# Mutations in a minibinder against an SMI1/KNR4 family protein

Target, an SMI1/KNR4 family protein from Pseudomonadota: MWKSLVEGLGKECRFETQANNSEIAVAEAKLNVVLPDALKACLLESNGIFGEYDLGLVWSIERIISTNIEFRESTEFSELYMPFDSMLFFADAGNGDQFFFPLQSSKVRRNDVFVWSHEDDSRNWVAPSMQKYIEWWVSGKINV

Starting binder: GKKEAKEFVTVEVRVPKSWSADEILEEMLSAAKEKGELDEGEVEELEERFEDLAEWVKESIKGWSKKSPVSPLTLSFEYEVN

Structure prediction before any mutation:
């Protein structure tokens, strides 16, 4: 489903070997979250989806783990930005901004996609679902 | 889809650190009402959705200890217009 969605949009993207359920369980444990079903399904088809210059349209599970831990634990970020504990980052915007799902009580309750701006710490809605995020990002409807 | 894609309206709010979830919700609803001609049913649907987002926003700013007492947090969020 997810690979064919991206292929059907006609954008040149690179896929990777699929993640497995064990790797997903490790990520959920390390991040203390329940990953949204759409993200899990995407990772089980391809462990990340990458555009030009390896831009992460969807990060690998390894990148999701490392980036979210860095954001939550960085003392430098804690002095500049509001806490990131309520966010699950999963993709790059290509300019330092990053896309995320809102977290409430360690899970994604609404599947809306937001973008975090590194310039002013704003948290802005960009899509009503991961599917629309992919479609709108590839078509250029999402502006960051 | 066969039905014309529903129009989405993006609302932007600035949220002071001191606001309660109820105050955040009221600002989000006020901003949405200013952007659209909404009937009572549409307002009720937005209220339910925005209640979740307002709680999320309040959770996001918990523990914030920035120099300024007013959060510079800017939110945009979307609602469907019928």
């Amino acid at each position: 489903m997810w690979k064919s969605l991206v292929e059907g949009l006609g954008k040149e993207c690179r896929f990777e070997t699929q993640a497995n359920n064990s790797e997903i369980a490790v990520a959920e444990a390390k991040l203390n979250v329940v990953l949204p079903d759409a993200l899990k399904a995407c990772l089980l088809e391809s462990n990340g989806i990458f555009g030009e210059y390896d831009l992460g349209l969807v990060w690998s599970i390894e990148r999701i783990i490392s980036t979210n831990i860095e954001f939550r634990e960085s003392t430098e970020f804690s002095e500049l930005y509001m806490p990131f504990d309520s966010m699950l980052f999963f993709a790059d915007a290509g300019n330092g901004d990053q896309f995320f799902f809102p977290l409430q009580s360690s899970k994604v309750r609404r599947n809306d996609v937001f973008v975090w701006s590194h310039e002013d710490d704003s948290r802005n809605w960009v899509a009503p679902s991961m599917q629309k995020y992919i479609e709108w990002w590839v078509s250029g409807k999402i502006n960051v | 889809g066969k039905k014309e894609a529903k129009e989405f309206v993006t609302v932007e709010v600035r949220v002071p650190k001191s606001w309660s979830a109820d105050e955040i919700l009221e600002e989000m609803l006020s901003a949405a009402k200013e952007k659209g001609e909404l009937d009572e049913g549409e307002v009720e649907e937005l209220e339910e959705r925005f209640e979740d987002l307002a709680e999320w926003v309040k959770e996001s700013i918990k523990g914030w200890s920035k120099k300024s007492p007013v959060s510079p947090l800017t939110l945009s969020f979307e609602y469907e217009v019928n």

None of these binders has been made or tested, and every structure and binding effect described is a prediction.

## F77L

Binder F77, on strand 2, only grazes target W125. What happens when it becomes leucine?

Prediction: F77L is computed to be neutral, so the starting design remains the current lead. L77 makes no lasting target contact, and the ring it replaces probably contributed little.

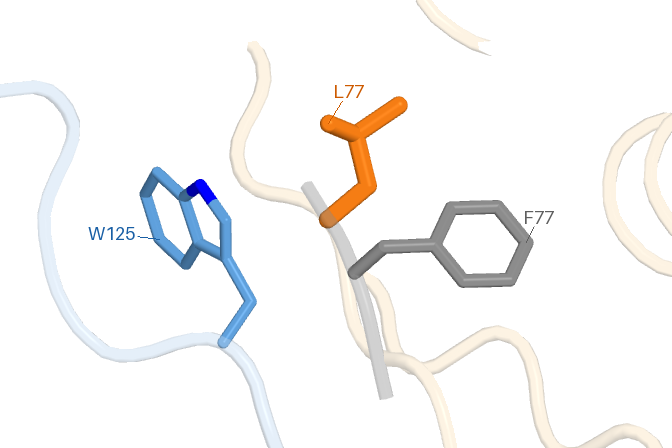
F77L beside target W125, with the old side chain gray, the new one orange and the target's residues blue. These views use one predicted model apiece and draw its polar contacts as dashes; the text follows the consensus of the predictions, so the two can differ.

## D52W and W56T

On binder helix 2, D52 rests against target R110 and makes a backbone hydrogen bond with Q104. Binder W56 hydrogen-bonds to the backbone of target S86 and lies against F100, P102, Q104, F114 and R123. How do D52W and W56T fare together?

Prediction: The pair is computed to be unfavorable and is dropped. The variant cannot be placed reliably on the target. Threonine probably covers too little of tryptophan's site, but either mutation could be responsible.

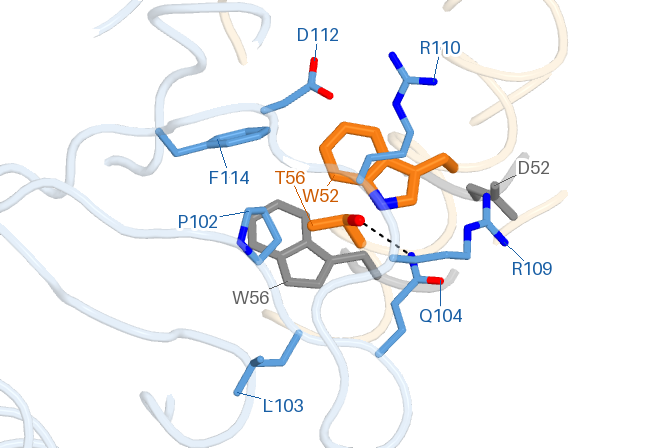
D52W and W56T near target P102, Q104, R110 and F114.

## S76G

Binder S76, on strand 2, hydrogen-bonds to the backbone of target W125. What follows from removing its side chain?

Prediction: S76G is computed to be favorable, and this variant becomes the current lead. G76 only brushes W125, but binder P72 gains a backbone-to-backbone hydrogen bond with target R123. Binder E55 forms a salt bridge with target R109, while binder W56 adds a hydrogen bond to target S86 and leaves R123. Glycine may let the strand settle more comfortably against the target's strand.

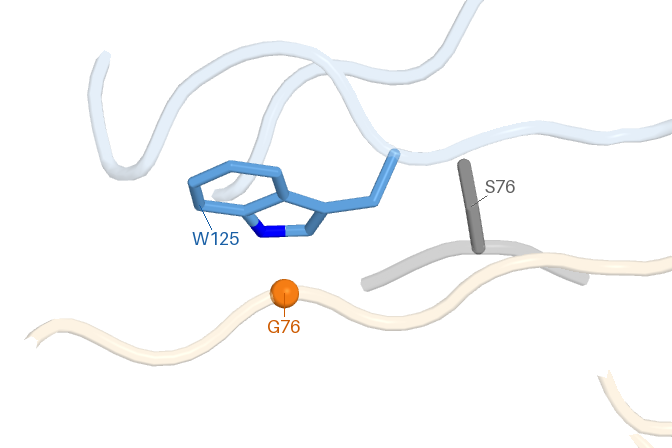
S76G beside target W125, with the old binder laid onto the new pose.

## D52H and G76L

Binder D52 now has a salt bridge to target R109 alongside its Q104 and R110 contacts, and binder G76 skims target W125. What if they become histidine and leucine?

Prediction: This combination is computed to be unfavorable and is not kept. H52 retains only the packing on R110. L76 lies against W125, while binder F8 loses that same residue. The missing negative charge, the added bulk or both could be the cause.

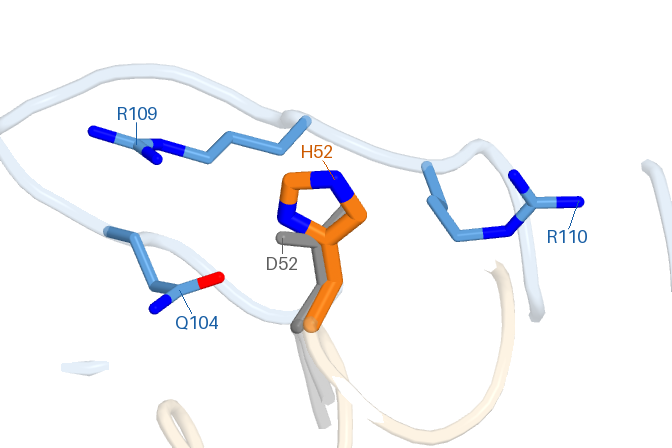
D52H with target Q104, R109 and R110.

## L75S

Binder L75, on strand 2, sits against target F114. How does serine compare?

Prediction: L75S is computed to be unfavorable, leaving the current lead in place. No dependable binding arrangement emerges. A small polar side chain is probably a poor substitute for leucine against an aromatic ring.

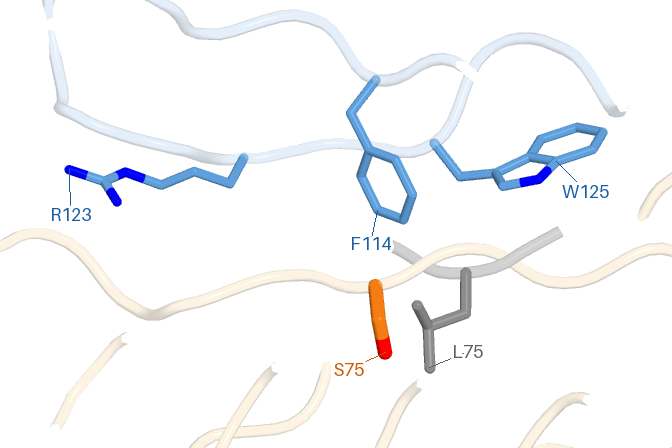
L75S near target F114, R123 and W125.

## G76K

Binder G76 has only a glancing contact with target W125. What does a long, positive lysine do here?

Prediction: The mutation is computed to be unfavorable, and glycine stays. K76 meets target N124 and the binder shifts. Despite new packing elsewhere, binder P72 loses its backbone bond to target R123, and binder S71 leaves target D121. The side chain may disturb how the two strands line up.

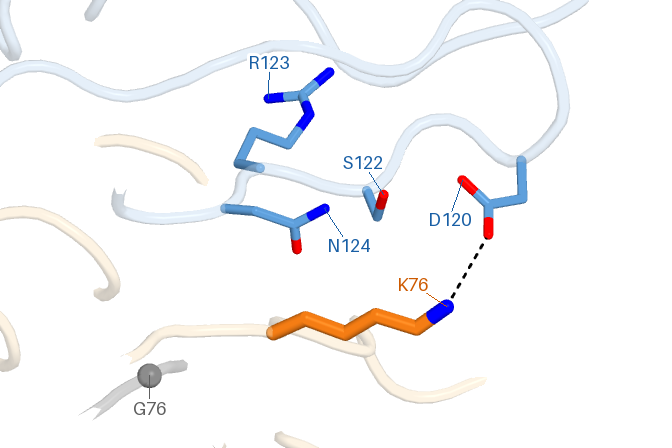
G76K near target S122, R123 and N124, with the old binder laid onto the new pose.

## W56V

Binder W56 hydrogen-bonds to target S86 and is cradled by F100, P102, Q104 and F114. What is the effect of valine?

Prediction: W56V is computed to be strongly unfavorable and is discarded. The model finds no convincing placement for the binder. Valine, like the earlier threonine, lacks both the broad ring and its NH donor, which suggests that this tryptophan is an anchor.

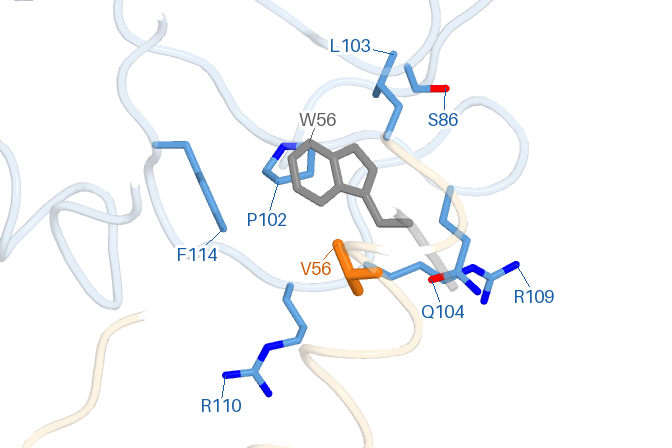
W56V among target S86, P102, Q104 and F114.

## G76V

Binder G76 scarcely reaches target W125. How does valine, a common strand residue, perform there?

Prediction: Valine is computed to be unfavorable, so the current lead stands. V76 makes backbone hydrogen bonds with target R123 and W125 and touches N124. As with lysine, however, binder P72 and S71 lose their holds on target R123 and D121. Every side chain tried here so far trails glycine, perhaps because space is tight.

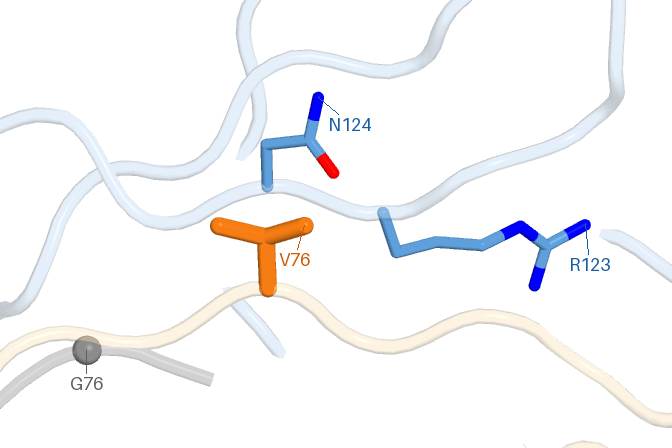
G76V beside target R123 and N124, with the old binder laid onto the new pose.

## K6F

Binder K6, on strand 1, has no persistent target contact. What changes with phenylalanine?

Prediction: K6F is computed to make little difference and is not adopted. F6 gains a backbone hydrogen bond with target K141, but binder L73 leaves target F114 and binder T74 loses a hydrogen bond to target N124. Gains and losses may cancel.

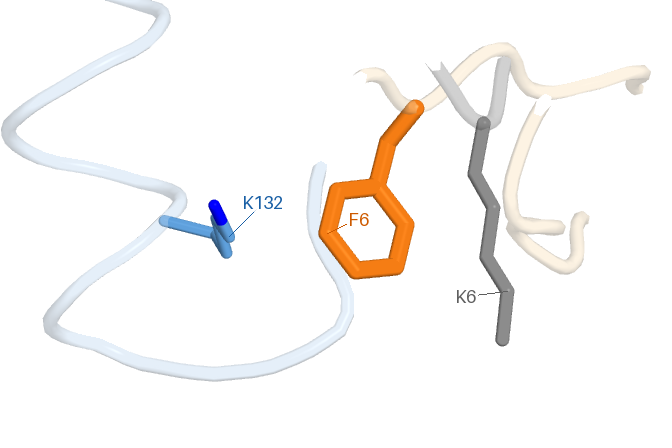
K6F near target K132.

## K6W

What about tryptophan in place of the same unengaged binder K6?

Prediction: This too is computed to be neutral, and lysine remains. W6 lies against target K132 and W136 and makes the backbone bond with K141. Binder L73 again leaves target F114, and binder W56 loses a hydrogen bond to target S86. Extra contact at this edge seems to offer no net benefit.

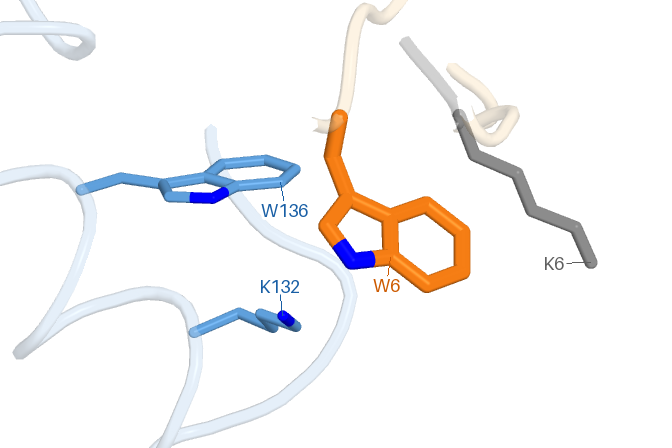
K6W with target K132 and W136.

## L73E

Binder L73, on strand 2, touches target F114 and R123. What happens if it becomes a negatively charged glutamate?

Prediction: L73E is computed to be roughly neutral and is left behind. E73 finds no stable partner, and the binder repositions. Binder V70 reaches target L80, and binder L75 reaches target D121 and R123, while helix 2 gives up several contacts. The rearrangement may compensate for the missing leucine.

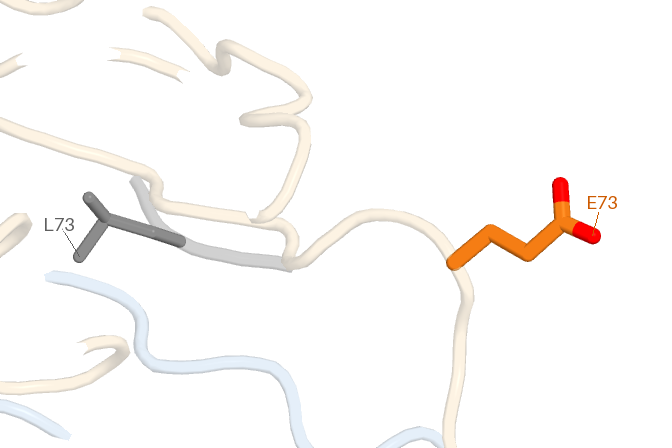
L73E, with the old binder laid onto the new pose and no target residue close enough to draw.

## K3G

Binder K3 lies in a loop near the start of the chain and holds nothing on the target. What does glycine do?

Prediction: K3G is computed to be favorable and joins S76G in the current lead. G3 is equally unengaged, but the binder shifts. Its E12, W56 and V70 gain contacts with target N124, R123 and D121, respectively, while others, including binder E55's salt bridge, disappear. The effect appears indirect, and the contacts do not explain it.

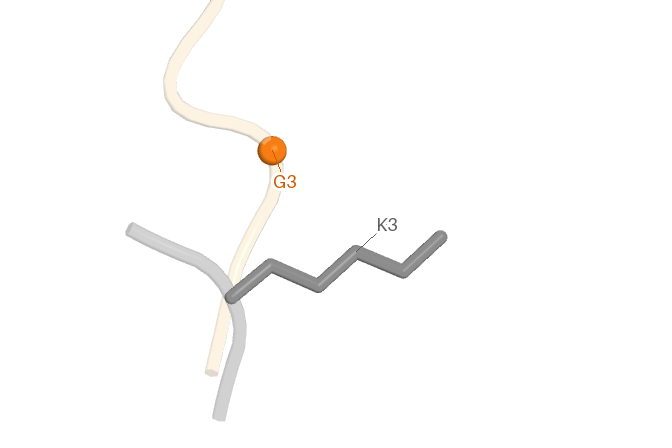
K3G, with the old binder laid onto the new pose and no target residue near enough to show.

## P72I

In the current lead, binder P72, just before strand 2, has no regular target partner. How does isoleucine fare?

Prediction: P72I is computed to be unfavorable, and proline is retained. I72 makes a backbone hydrogen bond with target R123, but binder E12, W56 and T74 lose contacts with target N124, R123 and S122, respectively. Proline may help shape this loop, to a degree that depends on its surroundings.

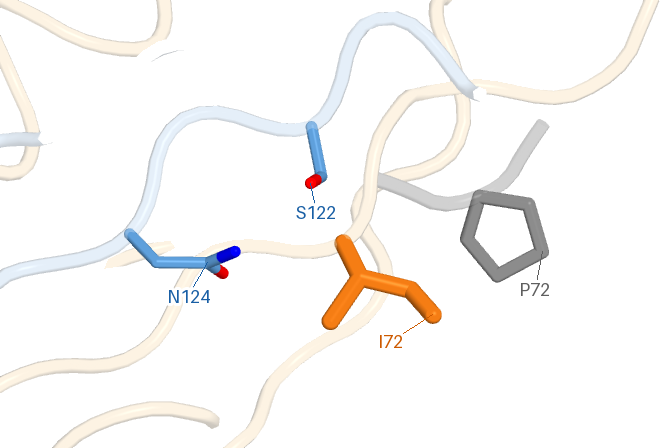
P72I near target S122 and N124, with the old binder laid onto the new pose.

## S68N and G76P

Binder loop residue S68 lightly touches target E79 through M82. Binder G76 now makes backbone hydrogen bonds with target R123 and W125. What comes of S68N with G76P?

Prediction: Together they are computed to be unfavorable, and neither is carried forward. N68 has no lasting contact, and P76 rests on W125 without the backbone bonds. Proline has no backbone NH and may disrupt strand pairing, though this variant does not isolate it.

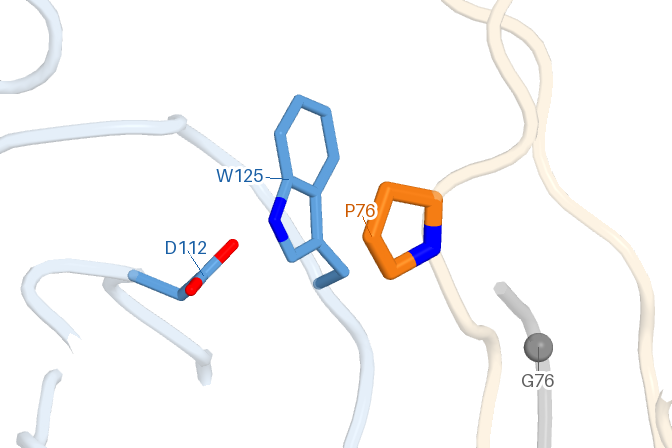
G76P near target D112 and W125, with the old binder laid onto the new pose.

## F8W and L73F

Binder F8, on strand 1, nestles against target W125, P128 and W136. Binder L73 now rests on target M82. How do the larger side chains of F8W and L73F do?

Prediction: The double mutation is computed to be favorable, and both changes enter the current lead. W8 keeps the same partners, while F73 touches R123 as well as M82. The binder shifts, and its S71 gains packing on target M82 and a hydrogen bond to D121, though some other contacts go. Larger rings may cover these surfaces better, but neither mutation can be credited alone.

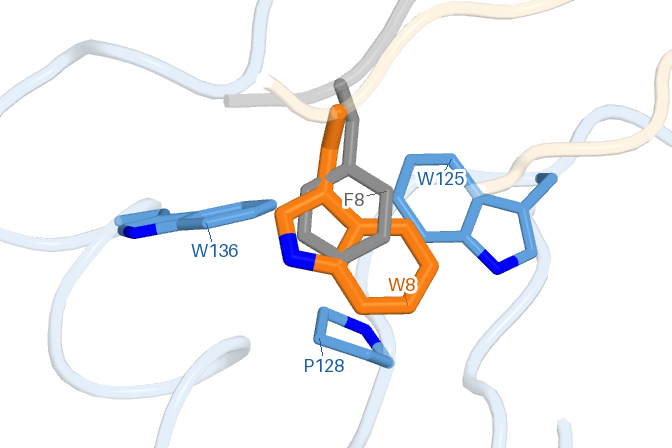
F8W against target W125, P128 and W136.

## V70F

Binder loop residue V70 leans on target M82. What results from enlarging it to phenylalanine?

Prediction: The change is computed to be strongly unfavorable, so valine stays. F70 keeps no steady contact, binder S71 lets go of target D121, and binder D52 loses its hydrogen bond with target Q104. The ring may be too bulky for the loop's bound shape.

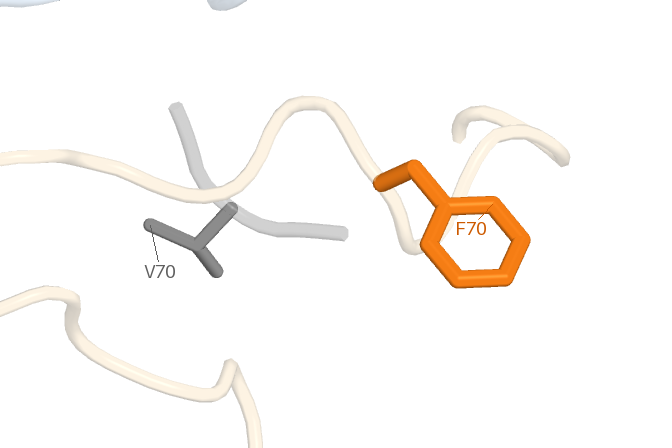
V70F, with the old binder laid onto the new pose and no target residue within drawing range.

## L29K and P72I

Binder L29, on helix 1, does not engage the target. Binder P72 now touches target S122 and pairs its backbone with R123. What do L29K and P72I do together?

Prediction: The variant is computed to be unfavorable and is set aside. K29 remains out of contact and I72 preserves proline's interactions, but binder S71 loses target D121 and binder L53 loses target R110. Either a loop change or an effect on the binder's own fold could contribute.

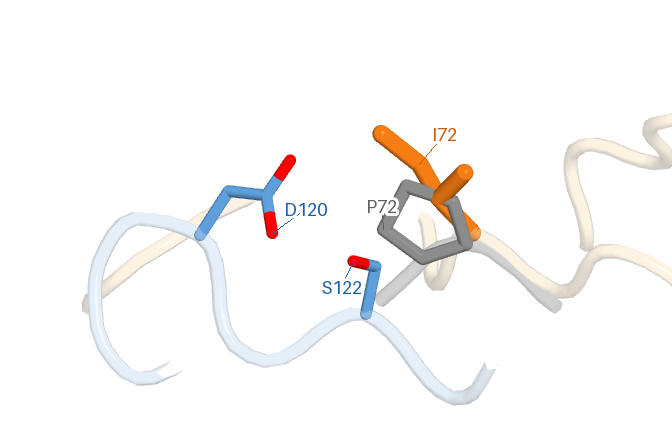
P72I near target D120 and S122.

## I61L and P72I

Binder I61, on helix 2, contacts target M82, and binder P72 holds target S122 and R123. How does P72I fare alongside I61L?

Prediction: The pair is computed to be neutral, leaving the current lead unchanged. Both new residues keep the old contacts, although binder S71 again loses target D121. That loss evidently need not be costly, and the contacts do not explain why this variant fares better than the others containing P72I.

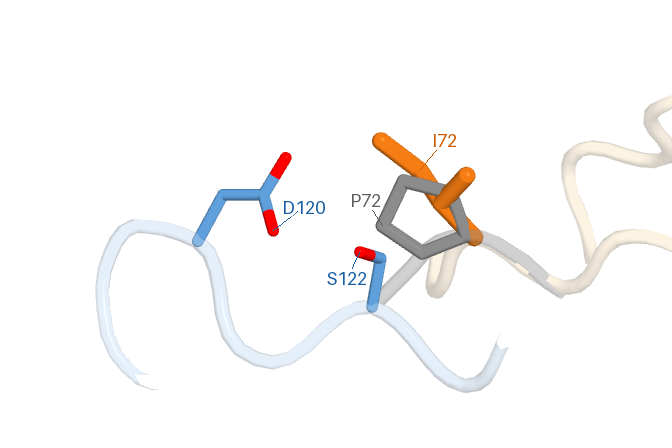
P72I beside target D120 and S122.

## What the target wants from a binder

The best design overall carries K3G, F8W, L73F and S76G: GKGEAKEWVTVEVRVPKSWSADEILEEMLSAAKEKGELDEGEVEELEERFEDLAEWVKESIKGWSKKSPVSPFTLGFEYEVN

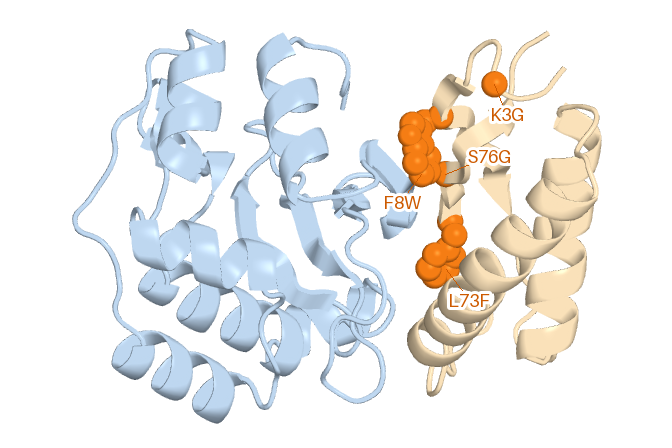
The whole final complex, with the target pale blue, the binder pale orange and the side chains that differ from the start as orange spheres.

This design is computed to be far more favorable than the start, with a confidently modelled interface.

On binder helix 2, the predictions favor tryptophan at 56, against target F100, P102, Q104 and F114 and hydrogen-bonded to S86. Nearby, binder L53 and L75 add hydrophobic packing on target F114. Complementary charges border this patch, with binder D52 facing target R109 and R110, and binder R49 facing target D112.

Along binder strand 2 and the loop before it, P72 and T74 pair their backbones with the target strand bearing R123 and W125, and glycine is the preferred residue at 76. Target M82 is surrounded by binder I61, W64, V70, S71 and F73. Large aromatics at binder 8 and 73 are favored as a pair, with W8 covering target W125, P128 and W136.

The predictions argue against a small residue at binder 56, serine at 75, added bulk at 76 and phenylalanine at 70. They show no gain from isoleucine at 72 or from aromatics at 6, even where these add contacts.